Mutations in a nanobody against a Nonomuraea SH3 domain-containing protein

The binder, a nanobody, covers a surface of strands, loops and a short helical stretch in the C-terminal half of an SH3 domain-containing protein from Nonomuraea. All structures and outcomes here come from a structural model and have not been verified by measurement.

Target: MTRKPFLTRLGTVAATMVVLGASLSGQVQPAAAESAAAPTCRGWVHGNYDAGWDSIAKASYLKVGPYAVCGNIKYLRENTKVYFHCQRLNGYGHTWVYVRVEGTKKEGWVSFDNLEHWSANLIAHCDG

Starting nanobody: QVQLQESGGGLVQAGGSLRLSCAASGNTSGVYLTGWYRQAPGKEREFVAGIYRDGYTTYADSVKGRFTISRDNAKNTVYLQMNSLKPEDTAVYYCAVFKRLPGGRGSTYTYWGQGTQVTVSS

Predicted structure:
Amino acid sequence: MTRKPFLTRLGTVAATMVVLGASLSGQVQPAAAESAAAPTCRGWVHGNYDAGWDSIAKASYLKVGPYAVCGNIKYLRENTKVYFHCQRLNGYGHTWVYVRVEGTKKEGWVSFDNLEHWSANLIAHCDG
Amino acid sequence: QVQLQESGGGLVQAGGSLRLSCAASGNTSGVYLTGWYRQAPGKEREFVAGIYRDGYTTYADSVKGRFTISRDNAKNTVYLQMNSLKPEDTAVYYCAVFKRLPGGRGSTYTYWGQGTQVTVSS
Repeated sequence: MTRKPFLTRLGTVAATMVVLGASLSGQVQPAAAESAAAPTCRGWVHGNYDAGWDSIAKASYLKVGPYAVCGNIKYLRENTKVYFHCQRLNGYGHTWVYVRVEGTKKEGWVSFDNLEHWSANLIAHCDG
Repeated sequence: QVQLQESGGGLVQAGGSLRLSCAASGNTSGVYLTGWYRQAPGKEREFVAGIYRDGYTTYADSVKGRFTISRDNAKNTVYLQMNSLKPEDTAVYYCAVFKRLPGGRGSTYTYWGQGTQVTVSS
């Protein structure tokens, strides 16, 4: 059975779910409150270090920070072309890419999971 | 399709060192990132360190300067050298690999090891 990227799908690290499965008595379990860390959405280092580009594979938002909970800048439809600046891991260890949207001056973060076909090892890193 | 086996955990005094190993088997083509994560009781799993296929490494702020991630490609194994351990480093440590299919139609696949306990006594 393919370990689905279910966890990464929500953009929330809902790691509780992963440790989870074991929550046998879950119904009665006093919720270890989702200590959903409030990720820092601004202040992440980035720079235009990469000359590559890609298309958006899954419609999603350009984000002000490298987390799904961060604010939206622009809705990106499937096949929207984006130019890479650089990639980084967020605080949950997920890869995000800082990009500029073709035909605009809009810049921001997109999840690597939402890109069509680029290989992460070919994108310049934001924190060198 | 990728199997991961962690080892090297145990009990250690504060200030001590441990080296964790994550041995991968199965089809590792498409793995672009291997990472170490940890989860203490009552807390969310958190990122510790990662190494990309190209050799680039990155660390959580809480472990920078104390932990070092490295890789031995011949053994298909990634290591986490943990120095200057503190009681707050106590957790179950997991390795994970992030894999992208050829042709790259969005989404990644994540594979997790079973975890290894690290306990740092004061």

Numbering is sequential along each chain rather than by an antibody scheme. Initially, binder CDR2 lies against target Q87, L89 and H125, framework Y37 and F47 meet the turn around target G93, and CDR3 follows target F112 to E116. Each candidate carries two binder mutations and is compared with the running best, at first the starting nanobody.

Candidate 1. On this prediction, Y32F+Y52N would make binding much weaker. Y32 in CDR1 rests on target F112 and A120, while Y52 in CDR2 covers target Q87, L89, A120 and H125 and hydrogen-bonds to T95. The candidate cannot be placed reliably, perhaps because asparagine is too small to replace that ring.

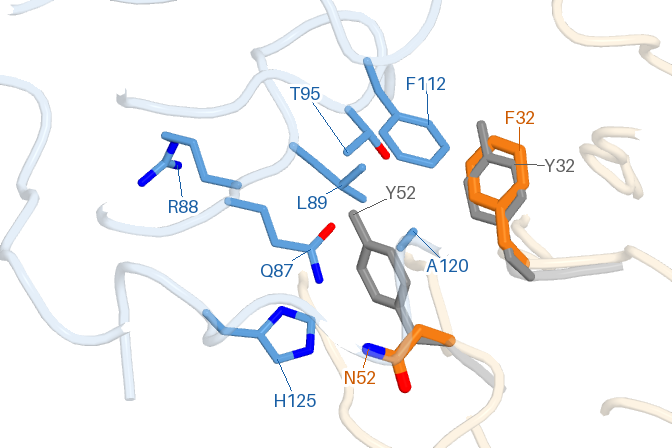
Y32F+Y52N on the earlier pose near target L89, F112 and H125, with old side chains gray, new ones orange and target residues blue. Dashes in these pictures mark polar contacts in a single prediction; the discussion ignores those that don't recur across predictions.

Candidate 2. What Y32L+Y52M produces is far weaker predicted binding. Both replacements are hydrophobic, yet no dependable pose emerges. Flexible aliphatic chains may be poor substitutes for the flat rings lying on target F112 and L89.

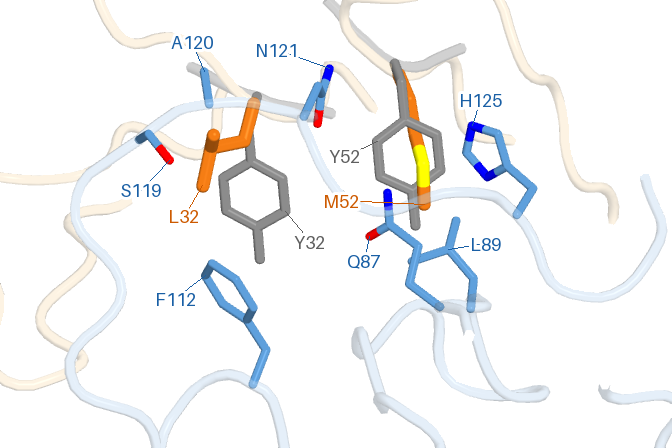
Y32L+Y52M near target L89, F112 and H125.

Candidate 3. It would seem that L33I+T110D leaves predicted affinity lower. CDR1 isoleucine touches target L89 as leucine did, and CDR3 position 110, which only grazed target T8, gains a salt bridge to R9. However, the pose shifts and binder Y52 loses its hydrogen bond to target T95. The new bridge evidently does not pay for the rearrangement.

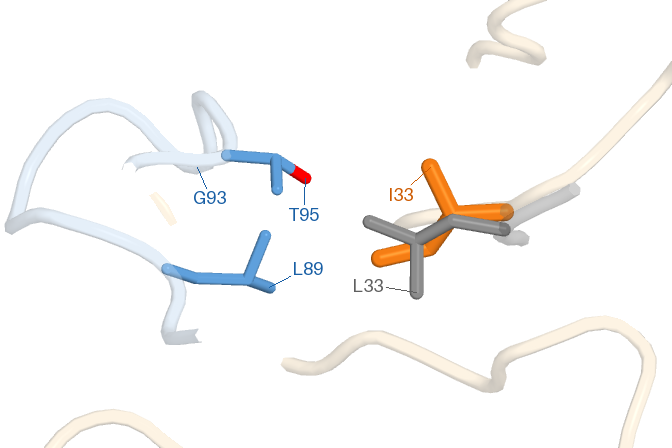
L33I beside target L89, G93 and T95.

Candidate 4. D54S+R100W: a much worse predicted binder. D54 in CDR2 hydrogen-bonds to target H125, and R100 in CDR3 to the backbone of target F112, L115 and E116. Tryptophan cannot reproduce arginine's spread of hydrogen-bond donors, which may be why the model finds no convincing complex.

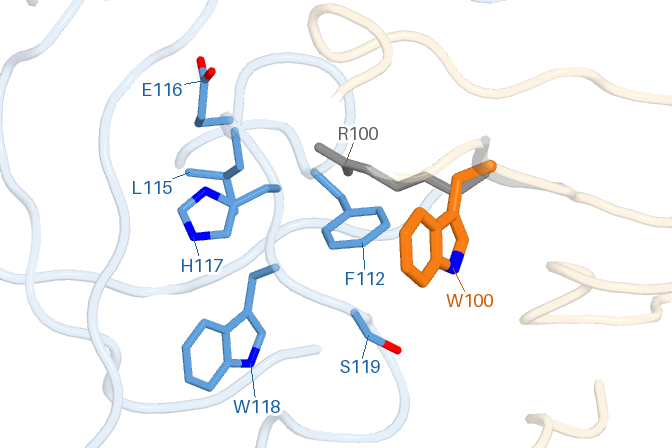
R100W on the earlier pose near target F112, L115 and E116.

Candidate 5. Our model suggests that Y52W+T58E enhances recognition of the target. In a shifted pose, tryptophan still covers target Q87, L89 and H125, and rests against T95 instead of hydrogen-bonding to it. CDR2 position 58, previously just touching target L89, now also meets R88 and hydrogen-bonds to the L89 backbone. These gains plausibly outweigh glutamate's proximity to the like-charged target D127. The candidate becomes the running best.

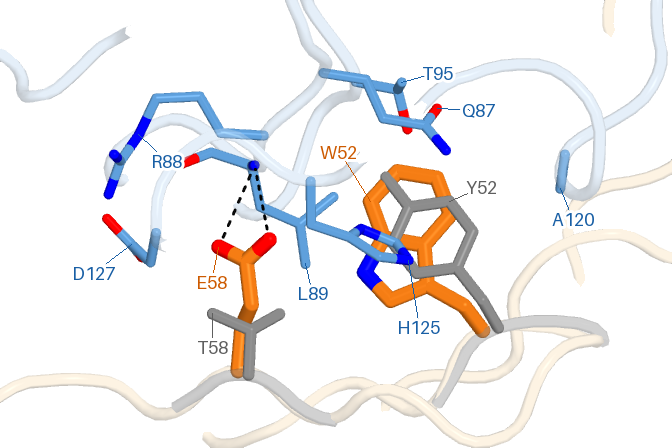
Y52W+T58E among target Q87, R88, L89, H125 and D127.

Candidate 6. On this prediction, W52S+R53Y would weaken binding sharply. Serine keeps no stable hold on the patch that tryptophan covered. Tyrosine reaches target L122, where arginine merely brushed S119 to N121, but the binder shifts and its Y37 loses the hydrogen bond to target G93. The vacated ring site is a likely cause.

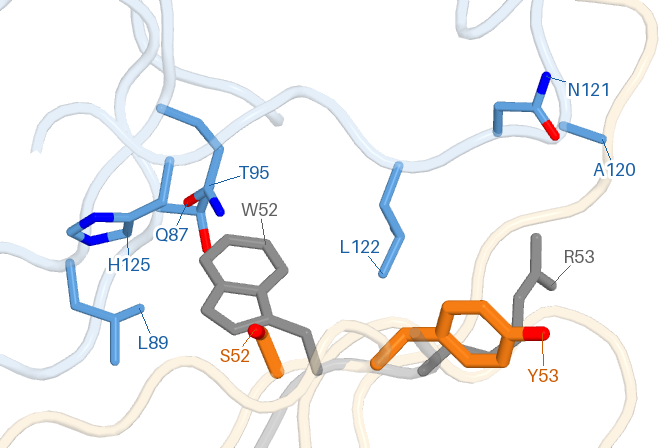
W52S+R53Y near target Q87, L89, L122 and H125.

Candidate 7. What T57P+S107R produces is tighter predicted binding. Neither position, in CDR2 and CDR3 respectively, contacts the target steadily before or after, so the effect appears indirect; proline might stiffen its loop. As the pose adjusts, binder W52 reaches target L122, binder R53 hydrogen-bonds to the target S119 backbone, and binder Y56 to target D127. Both mutations are carried forward.

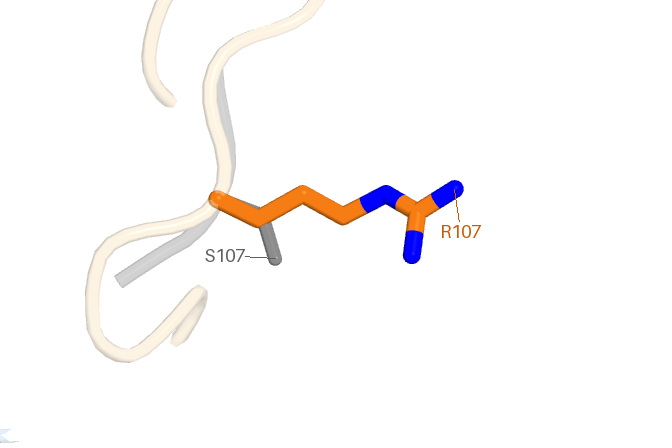
S107R, with the old binder laid onto the new pose and no target residue close enough to draw.

Candidate 8. It would seem that E58L+G106A leaves predicted affinity far lower, with no trustworthy pose. Leucine cannot make glutamate's hydrogen bond to the target L89 backbone. Alanine adds a methyl group where CDR3 skims target D113, L115 and E116, possibly restricting the loop. Either could be responsible.

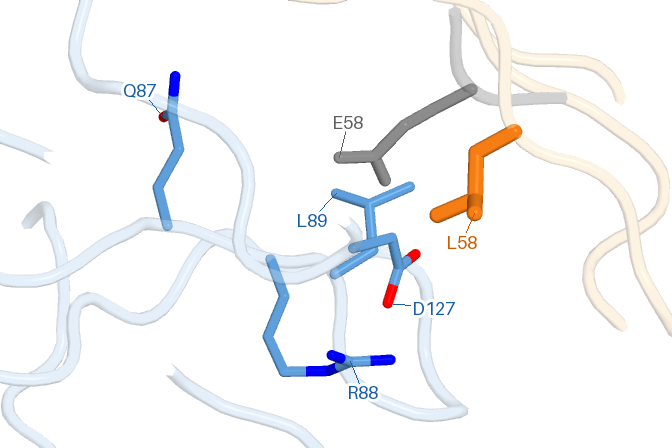
E58L beside target R88, L89 and D127.

Candidate 9. Y32D+W52F: a better predicted binder. Aspartate only grazes target F112, on which tyrosine rested. Phenylalanine gives up target R88 and T95 but keeps Q87, L89, L122 and H125. The pose shifts, and binder R100 trades backbone hydrogen bonds at target F112 and L115 for ones at S119 and A120, while settling against H117. A ring at position 32 is thus dispensable here, and the gain may come from this reseating of CDR3. This is the new running best.

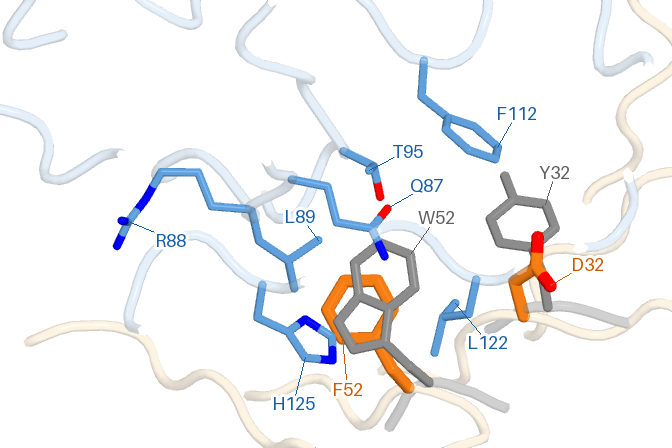
Y32D+W52F near target Q87, L89, F112, L122 and H125.

Candidate 10. Our model suggests that R53Y+D54W greatly hinders recognition of the target. R53 hydrogen-bonds to the target A120 backbone and D54 to target H125, and both lean on L122. With two bulky aromatics the binder adopts a different pose, tyrosine just brushing target D127 and tryptophan lying on target W44. The original site probably cannot accommodate the pair.

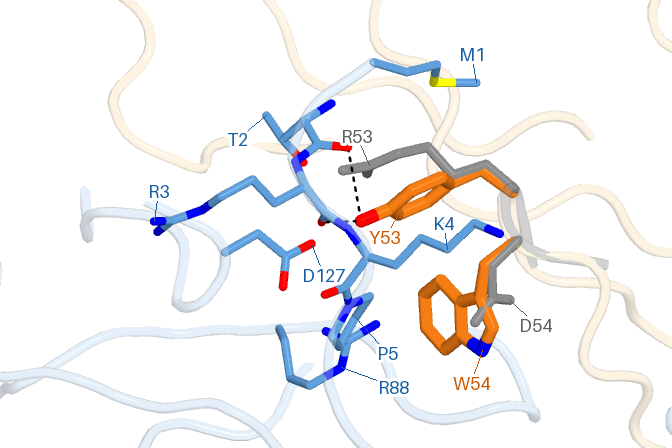
R53Y+D54W, with the old binder laid onto the new pose, near target M1 to P5, R88 and D127.

Candidate 11. On this prediction, D54S+E58S would make binding much weaker. S54 retains the hydrogen bond to target H125 but not the packing on L122 and H125. S58 still touches target L89 but loses R88 and the backbone hydrogen bond. The pose shifts, again breaking the link between binder Y37 and target G93. Serine seems too short in one or both places.

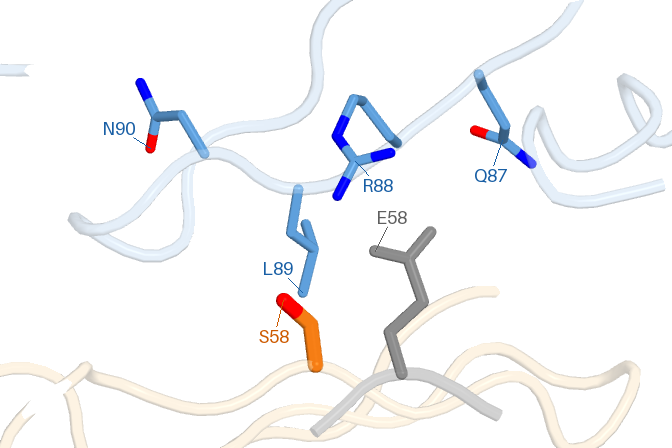
E58S beside target Q87, R88, L89 and N90.

Candidate 12. What Y56P+G103S produces is far weaker predicted binding. Proline in CDR2 touches target H125 and D127 but lacks the hydroxyl that bonded to D127. G103 in CDR3 pairs backbone to backbone with target H117 and W118, whereas serine, in a shifted pose, hardly reaches W118. That pairing may need glycine's flexibility.

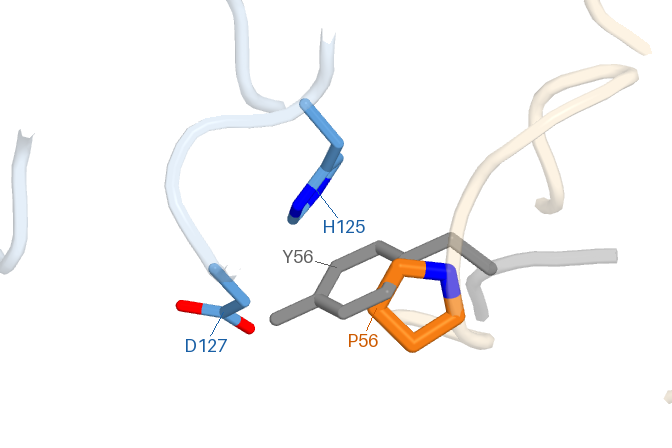
Y56P, with the old binder laid onto the new pose, beside target H125 and D127.

Candidate 13. It would seem that F52S+R100N leaves predicted affinity far lower. The binder loses both the ring over target L89 and H125 and the long arginine that reaches the target backbone from S119 to N121. No reliable pose remains, consistent with short polar residues filling these roles poorly.

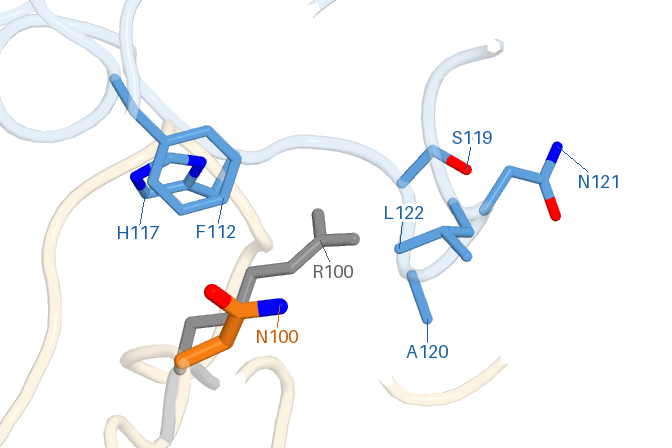
R100N on the earlier pose near target F112, H117 and S119 to N121.

Candidate 14. F52I+G103R: a much worse predicted binder, which the model cannot place with confidence. Branched isoleucine may fit the patch around target L89 less well than a flat ring, and arginine may disrupt the backbone pairing with target H117 and W118.

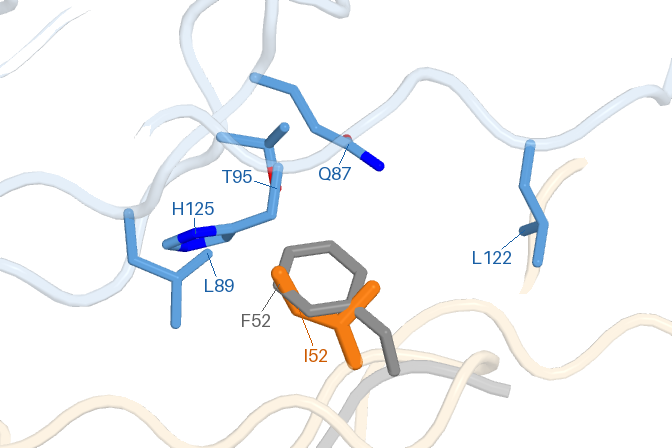
F52I near target Q87, L89, L122 and H125.

Candidate 15. Our model suggests that R100T+G106K strongly hinders recognition of the target. Threonine still touches target F112 and H117 but makes none of arginine's backbone hydrogen bonds. Lysine loses glycine's backbone pairing with target E116, and binder G103 and G104 release target W118 and H117 respectively. CDR3 appears to peel away, and a new salt bridge from binder E58 to target R88 does not compensate.

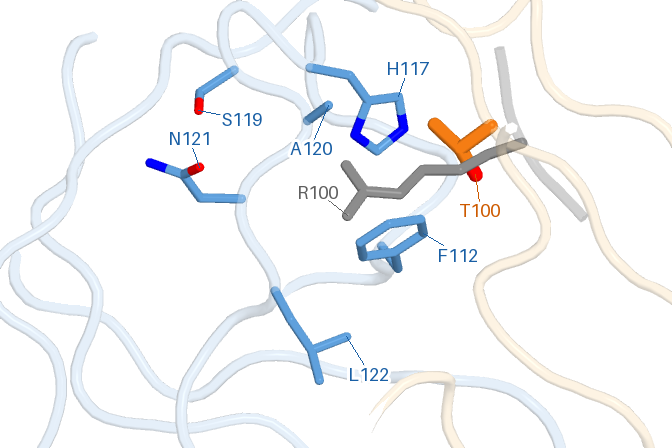
R100T near target F112, H117 and S119 to N121.

The best design overall is candidate 9, carrying Y32D+Y52F+T57P+T58E+S107R. It has a confidently modelled interface and is predicted to bind far better than the starting nanobody.

Final nanobody: QVQLQESGGGLVQAGGSLRLSCAASGNTSGVDLTGWYRQAPGKEREFVAGIFRDGYPEYADSVKGRFTISRDNAKNTVYLQMNSLKPEDTAVYYCAVFKRLPGGRGRTYTYWGQGTQVTVSS

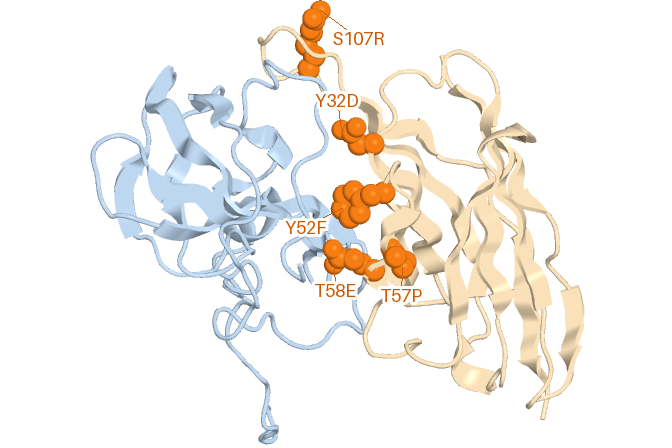
The final complex, with the target pale blue, the binder pale orange and side chains that differ from the start as orange spheres.

Because mutations come in pairs, individual preferences remain inferences. The predictions favor an aromatic ring at binder position 52, over target Q87, L89, L122 and H125. Around it, they favor binder R53 for the target A120 backbone, D54 for target H125, Y56 for target D127, and E58 for target R88 and L89. The unmutated framework residues Y37 and F47 hold the turn at target G93. In CDR3, they favor arginine at 100, reaching the backbone of target S119 to N121, and glycines at 103 and 106, within a loop that pairs with the backbone of target E116 to W118. They weigh against non-aromatic residues at 52, paired bulky rings at 53 and 54, replacing R100 or E58, and adding side chains to those glycines.